The target is a DUF2620 domain-containing protein from Bacillota, and the sequence used here may be just one domain of it. Its binding site is mostly helical, with a few residues from loops and a strand, and mixes nonpolar side chains with polar and charged ones.

Target sequence: MIRIVIGGQMGKDDIKKTLVKLIGDKEVDIFIKNDLDAAMAIKNGEADYYIGACETGAGGALAMATALLGSTHTVTVASPSKVLSEEEIAEEINGKGKVAFGFTINTKDTVLPILVKYLVK

The binder is a nanobody, starting from this sequence: EVQLLESGGGEVQPGGSLRLSCAASGFTFSYYWMHWYRQAPGKQREWVSTIFPIGRTNYAESVKGRFTISRDNAKNTLYLQMSSLRAEDTAVYYCAREDDDNPSKLVWGQGTLVTVKP

The two are predicted to dock like this:
């Protein structure tokens, strides 16, 4: 069973609702934590993937995750300066082993379907 | 001093199998995420697999179903069981862990060469 923890700065309930709708009846455990506890859940192996948003893209979605896990395991998939293509997101997941994903909340409906496609297989 | 020492590389035919080992010392092995990376000639080093302290595993799509990462915490040893090997698996294989002071950097072993001959 895949375990997704929602962290970040904002929009956590809305992210969870969107993920539940996109995932459907697949066996996925989705839970919300504050940023530190969400990052610790990844570090300790209690969750498999971290998803979080911030408002303006200044790195707030991944602040604690990057501090605890390092940039080798985290990626900002959408920010005001760049929105990664589906192919780029797939490569971060399937080729680089990224487990923590951040984005600006205004990109939620663009990035979450892509993340579900590659994280929930 | 942190040391990571890979072994088990060699030449193998396509479809063959090899088991790589990484002997770790100088740190509490059981506390760390451990990784395998590889570097083919002329290419950048690429992630292969990760194993968490509690034994959960993750794999690059290119090796999923063919490679198995494991660890023996009592022996401070990381393993990579490779099967169904292909020519594109030819590379120097490295084990790694995160640096204590900067988790965005990795501490590397010296590497072990795997050659899959046609």
């Amino acid at each position: 069973m895949i375990r997704i923890v929602i962290g970040g700065q904002m929009g956590k309930d809305d992210i969870k609702k969107t993920l539940v709708k996109l995932i459907g009846d697949k066996e996925v455990d989705i839970f919300i934590k504050n940023d530190l506890d969400a990052a610790m859940a990844i570090k300790n192996g209690e969750a498999d993937y971290y998803i979080g948003a911030c408002e303006t893209g200044a790195g707030g979605a991944l602040a604690m995750a990057t501090a605890l896990l390092g940039s080798t395991h985290t990626v900002t998939v959408a920010s005001p300066s760049k929105v990664l293509s589906e192919e780029e997101i797939a490569e971060e997941i399937n080729g680089k082993g990224k487990v923590a994903f951040g984005f600006t909340i205004n990109t939620k409906d663009t990035v979450l379907p892509i993340l579900v496609k590659y994280l929930v297989k | 001093e942190v040391q990571l020492l890979e072994s088990g590389g060699g030449e193998v035919q396509p479809g063959g199998s090899l088991r790589l080992s990484c002997a770790a010392s100088g740190f509490t092995f059981s506390y760390y995420w451990m990784h395998w990376y590889r570097q083919a000639p002329g290419k950048q080093r690429e992630w292969v697999s990760t194993i968490f302290p509690i034994g959960r595993t993750n794999y690059a799509e290119s090796v999923k179903g063919r490679f198995t990462i494991s660890r023996d915490n009592a022996k401070n040893t990381l393993y990579l069981q490779m099967s169904s090997l292909r020519a594109e698996d030819t590379a120097v294989y490295y084990c790694a862990r995160e640096d204590d002071d900067n988790p965005s950097k990795l501490v590397w072993g010296q590497g072990t060469l795997v050659t899959v001959k046609p």

Every complex described here is a model, and every outcome is computed rather than measured. Residues are numbered sequentially along each chain, without an antibody numbering scheme. Each variant is made from, and compared with, the best design so far, called the baseline.

What happens when the binder's CDR3 loop receives the edit Leu106 to Met?

Result: Predicted affinity is essentially unchanged. Leucine has no lasting contact with the target, whereas the longer, flexible methionine rests against target Thr72. That added contact brings no clear benefit here, and the baseline keeps Leu106.

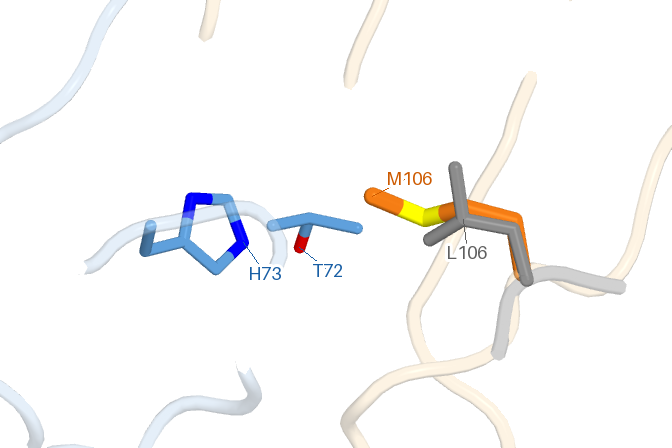
Leu106 to Met beside target Thr72 and His73, with the old side chain in gray, the new one in orange and target residues in blue. In every panel, a dashed line is a polar contact in that particular model; the description keeps to bonds found in a majority of the models.

How does the binder fare with Arg56 to Ser, in CDR2?

Result: This variant is a poorer predicted binder. Arg56 lies against target Asp48 and forms a salt bridge with it, despite the nearby positive charge of target Arg3. With serine, the model finds no reliable placement for the binder, plausibly because a short, neutral side chain cannot replace the ion pair. Arg56 stays.

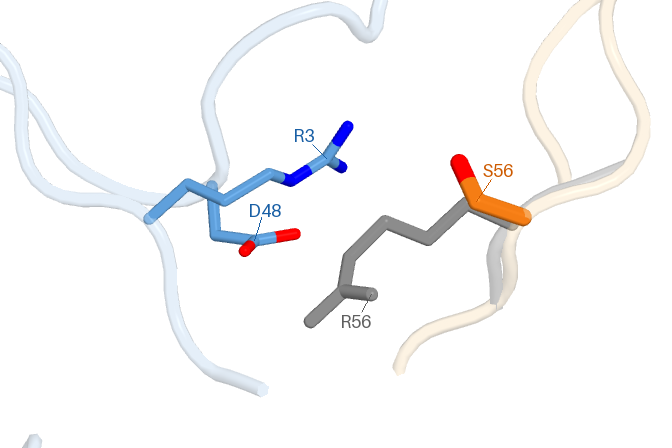
Arg56 to Ser, with target Arg3 and Asp48.

What does Lys105 to Ile do in the binder's CDR3?

Result: The calculation favors it, and Ile105 enters the baseline. Neither the charged lysine nor the nonpolar isoleucine holds a contact with the target, and elsewhere binder Glu61 loses a salt bridge to target Lys121. The contacts do not explain the gain.

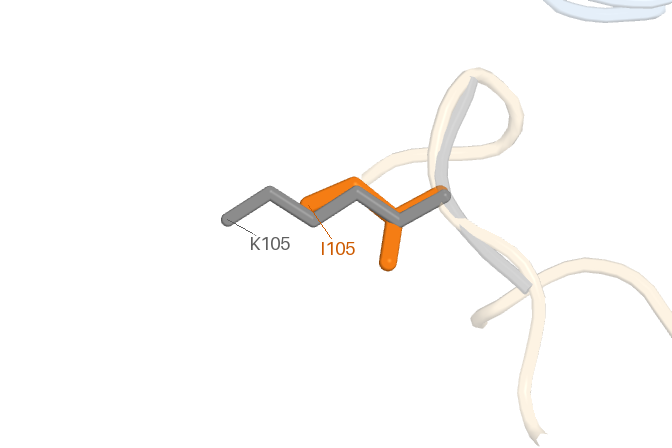
Lys105 to Ile, with no target residue near enough to draw.

What if the binder takes Ile54 to Asp in CDR2 together with Glu98 to Arg in CDR3?

Result: Predicted affinity is far lower, and neither edit is kept. In the baseline, Ile54 sits against target Gly45 and Glu98 hydrogen-bonds to target His73. The variant has no dependable binding geometry. One edit adds charge at a nonpolar contact and the other reverses the charge of a hydrogen-bond partner, so either or both could be responsible.

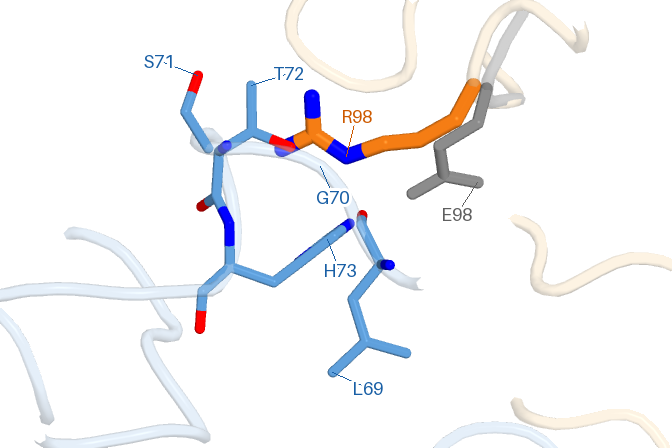
Glu98 to Arg, overlaid on the baseline's pose, with the target stretch from Leu69 to His73.

How does Tyr59 to Arg, in the binder's CDR2, work out alongside Leu106 to Met?

Result: The pair makes a better predicted binder, and both edits are carried forward. Position 59 only grazes target Asn94 with either side chain. Met106 settles against target Thr72, which leucine only brushes in this background, while binder Trp33 loses its contact with target Val99. Methionine alone made little difference earlier, which hints at a role for Arg59, but this variant does not separate the two.

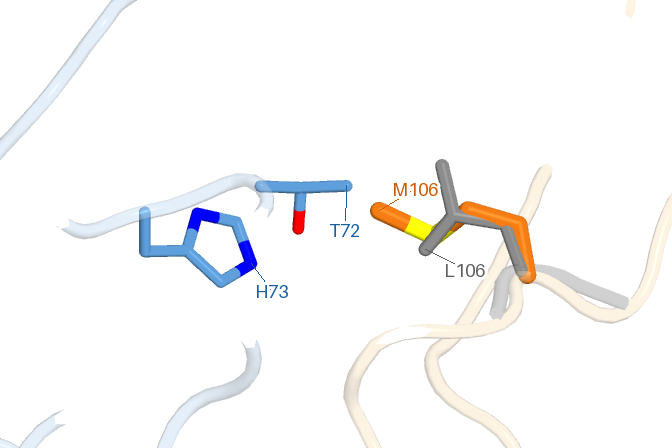
Leu106 to Met, with target Thr72 and His73.

In the binder's CDR1, what is the effect of Trp33 to Glu?

Result: It is strongly disfavored by the calculation. Tryptophan nestles against target Ile42, Lys43, Leu69 and His73, and hydrogen-bonds to the backbone of Lys43. The glutamate variant cannot be placed with confidence. A smaller, charged side chain probably suits this partly nonpolar patch badly, and Trp33 remains.

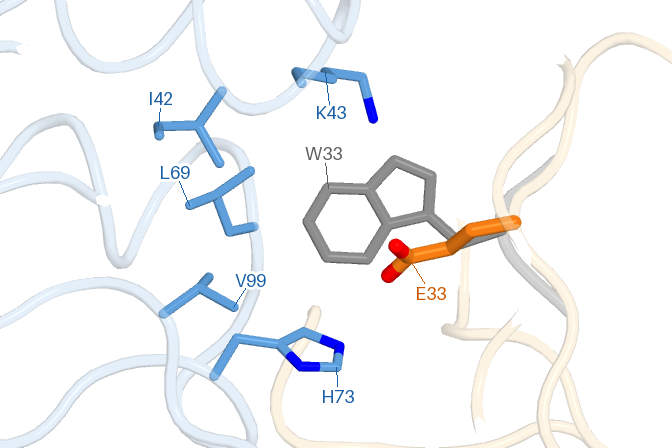
Trp33 to Glu, overlaid on the baseline's pose, among target Ile42, Lys43, Leu69, His73 and Val99.

And what about Trp33 to Met at the same position?

Result: Predicted affinity is lower, so the baseline stands. Methionine only skims target Lys43, Leu69 and His73, and lacks both the Ile42 contact and the backbone hydrogen bond. Binder Pro103 also loses its packing against target Gly70. Nonpolar character alone seems unable to replace the broad indole ring and its hydrogen-bond donor.

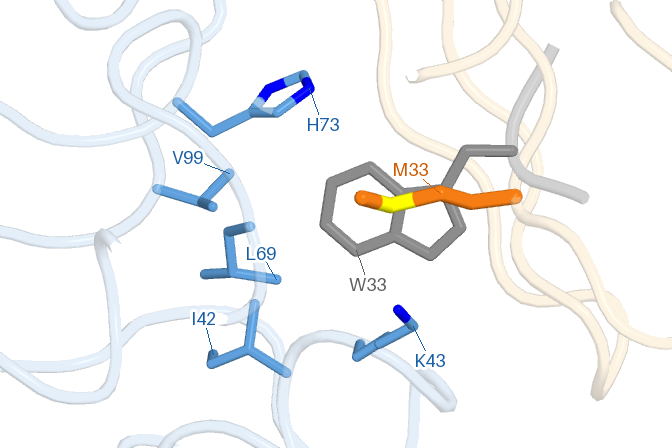
Trp33 to Met, with target Ile42, Lys43, Leu69, His73 and Val99.

Back in the binder's CDR2, how does Arg56 to Val compare?

Result: The variant is a much poorer predicted binder and is set aside. No convincing bound arrangement emerges. Like serine, valine removes the positive charge near target Arg3 but cannot form a salt bridge with target Asp48. Both outcomes suggest that arginine's contact with Asp48 outweighs any repulsion from Arg3.

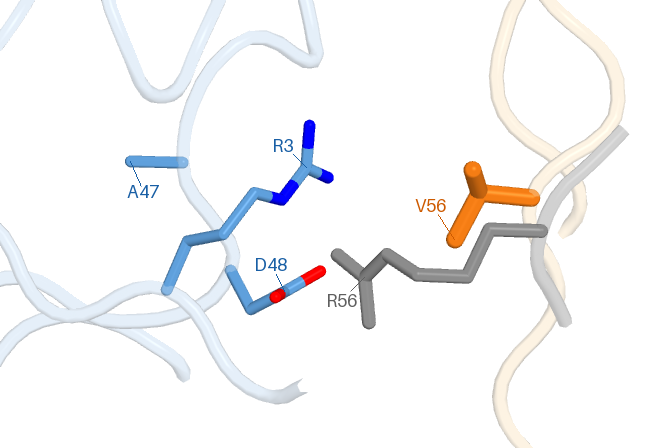
Arg56 to Val, with target Arg3, Ala47 and Asp48.

What follows from Tyr31 to Ser in the binder's CDR1?

Result: Predicted affinity is higher, and Ser31 joins the baseline. Neither the aromatic ring nor the small serine makes a persistent contact with the target. The salt bridge between binder Glu61 and target Lys121 reappears, but any effect of the edit looks indirect and its cause is uncertain.

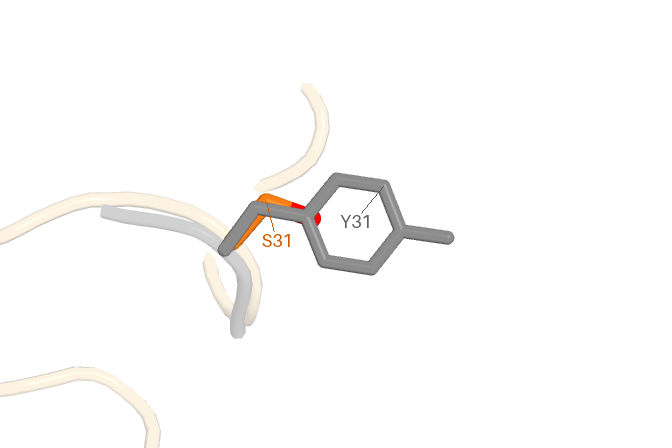
Tyr31 to Ser, with no target residue within drawing range.

What happens with Arg59 to Tyr, which restores the binder's starting residue?

Result: The calculation heavily disfavors the reversal, so Arg59 is retained. Both side chains make only glancing contact with target Asn94. This edit isolates position 59 and shows that arginine matters to the prediction in this baseline, although the contacts do not reveal why.

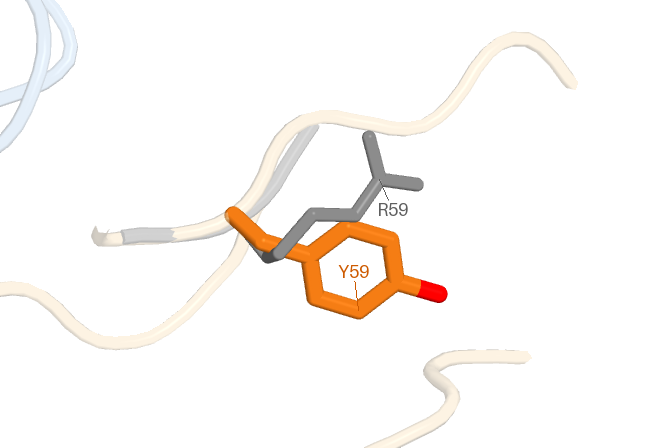
Arg59 to Tyr, with no target residue close enough to be shown.

How does the binder respond to Ile54 to Gly in CDR2?

Result: It becomes a better predicted binder, and Gly54 is carried forward. By this stage Ile54 only brushes target Asn44, and glycine has no consistent contact. The salt bridge from binder Glu61 to target Lys121 disappears again. Removing a little-used side chain may let the loop settle more easily, though the contacts do not establish that.

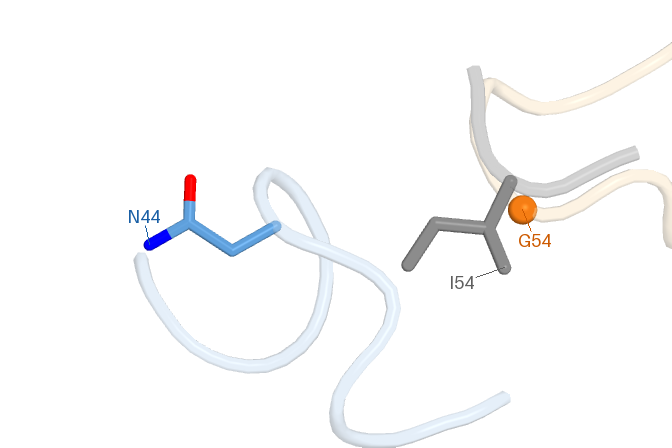
Ile54 to Gly, next to target Asn44.

What comes of combining Asn58 to Gln in the binder's CDR2 with Ser104 to Asp in its CDR3?

Result: Predicted affinity is much lower, and both edits are dropped. Position 58 trades a faint touch on target Gly97 for a hydrogen bond to target Tyr49. Asp104 preserves serine's hydrogen bonds to the backbone and side chain of target Ser71, but no longer fits against target Gly70. Binder Met106 also loses its packing with target Thr72. Lost packing or the added charge may outweigh the new hydrogen bond, but neither edit can be singled out.

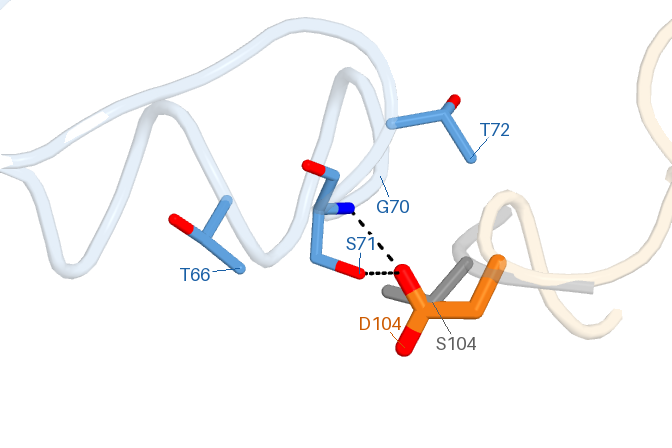
Ser104 to Asp, with target Thr66, Gly70, Ser71 and Thr72.

What if two neighbors in the binder's CDR3 change together, Pro103 to Glu and Ser104 to Thr?

Result: This is a far poorer predicted binder, and the baseline is unchanged. Pro103 lies along target Leu68, Leu69 and Gly70, while Ser104 meets Gly70 and hydrogen-bonds to Ser71. The variant has no trustworthy pose. Glutamate would bring charge toward the leucines and remove proline's rigidity, and threonine's extra methyl group might crowd the site, but their separate effects are unknown.

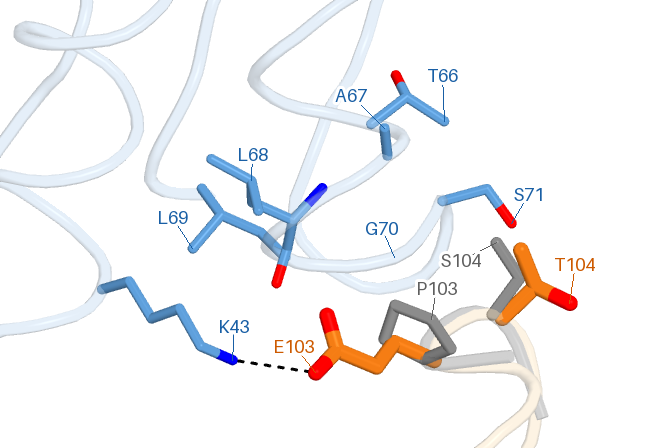
Pro103 to Glu and Ser104 to Thr, with target Lys43 and the stretch from Thr66 to Ser71.

Returning to the binder's CDR1, what does Trp33 to Leu give?

Result: The calculation disfavors it by a wide margin. In this baseline, tryptophan covers target Val99 as well as Ile42, Lys43, Leu69 and His73. Leucine yields no well-defined complex. It is nonpolar, but probably too small to span the patch, and its side chain cannot hydrogen-bond to the Lys43 backbone. Trp33 stays.

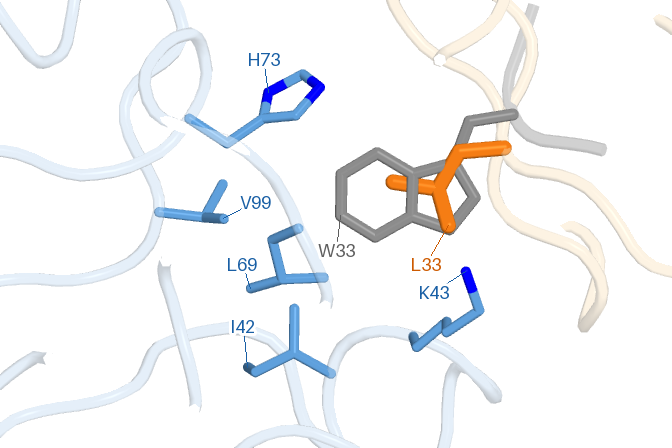
Trp33 to Leu, with target Ile42, Lys43, Leu69, His73 and Val99.

How does a small polar residue do there, with Trp33 to Ser?

Result: Predicted affinity is again far lower, and the edit is not kept. The binder's position on the target becomes uncertain. Serine can donate a hydrogen bond, but it presumably has neither the reach to meet the backbone of target Lys43 nor the surface to cover the surrounding residues.

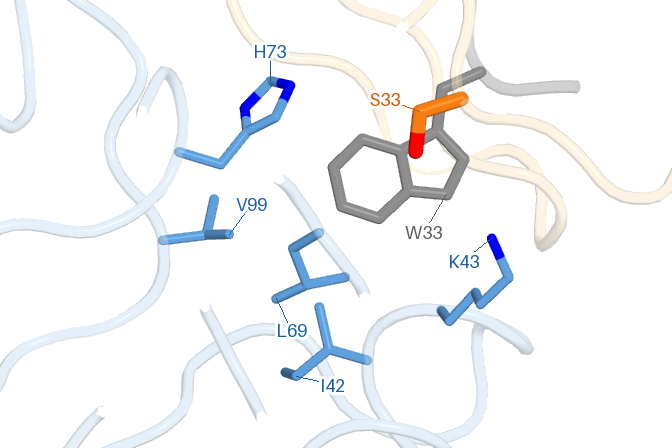
Trp33 to Ser, among target Ile42, Lys43, Leu69, His73 and Val99.

What is the outcome when the binder carries both Arg59 to Lys and Glu98 to Tyr?

Result: The pair is sharply disfavored by the calculation and left behind. Lys59 keeps the positive charge and the light touch on target Asn94. Glu98 both hydrogen-bonds to and leans on target His73, whereas Tyr98 hydrogen-bonds to target Lys43 instead. Binder Arg56 is also no longer close to target Arg3. Losing the His73 interaction is a plausible cause, but position 59 is sensitive too, so lysine may contribute.

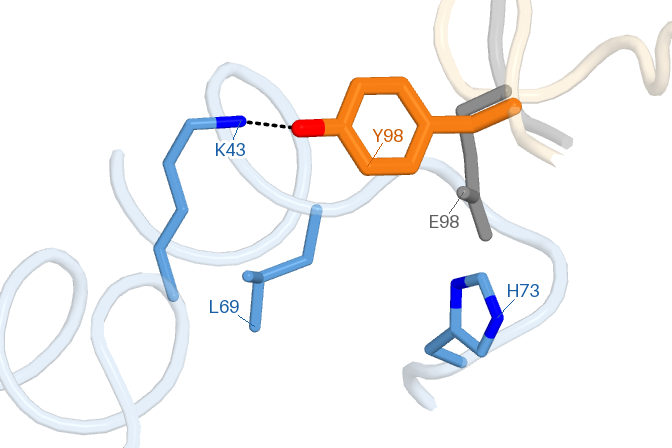
Glu98 to Tyr, with target Lys43, Leu69 and His73.

What does His35 to Asn do in the binder's CDR1?

Result: It gives a much poorer predicted binder, so His35 is kept. Both residues make only marginal contact with target His73, which leaves the loss unexplained. Histidine might help position neighboring binder side chains, but that is conjecture.

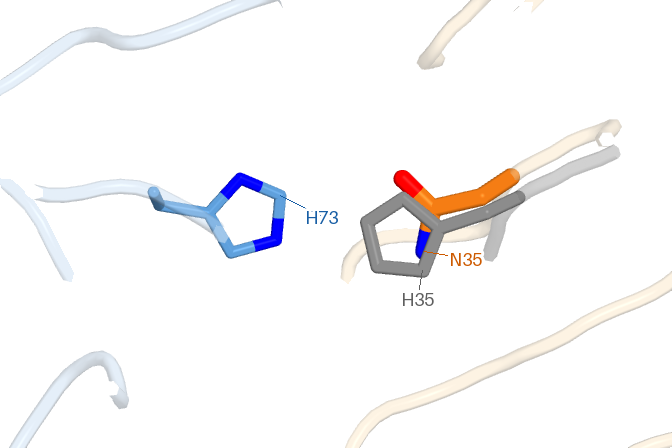
His35 to Asn, near target His73.

The best design of the series carries Tyr31 to Ser, Ile54 to Gly, Tyr59 to Arg, Lys105 to Ile and Leu106 to Met. It is a far better predicted binder than the starting design, and its interface is modeled with confidence.

Final sequence: EVQLLESGGGEVQPGGSLRLSCAASGFTFSSYWMHWYRQAPGKQREWVSTIFPGGRTNRAESVKGRFTISRDNAKNTLYLQMSSLRAEDTAVYYCAREDDDNPSIMVWGQGTLVTVKP

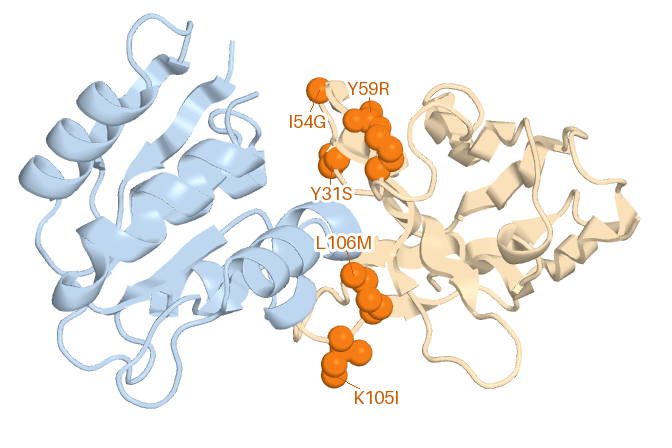
The whole final complex, with the target in pale blue, the binder in pale orange and the side chains that differ from the start as orange spheres.

Against this target, the predictions favor tryptophan at binder position 33, covering target Ile42, Lys43, Leu69, His73 and Val99 and hydrogen-bonding to the Lys43 backbone. They also favor a long, positive arginine at binder position 56, paired with target Asp48. In CDR3 they prefer Glu98 as the partner of target His73, rigid Pro103 against target Leu68 through Gly70, and small, polar Ser104 at target Ser71, though that evidence comes from paired edits. Binder Met106 adds packing against target Thr72, with no clear benefit alone. The binder's framework completes the modeled interface, with Trp47 along target Gly95 through Gly97 and Glu61 at target Asn94, but neither is varied here.

Where direct contact is slight or absent, the predictions favor binder Arg59, His35 and Ile105, along with small residues at positions 31 and 54. They argue against shrinking Trp33, replacing Arg56 with a short neutral residue and, more tentatively, adding negative charge at binder positions 103 or 104. They also caution against treating a lightly touching residue as free to change, or assuming that an added contact makes a better predicted binder.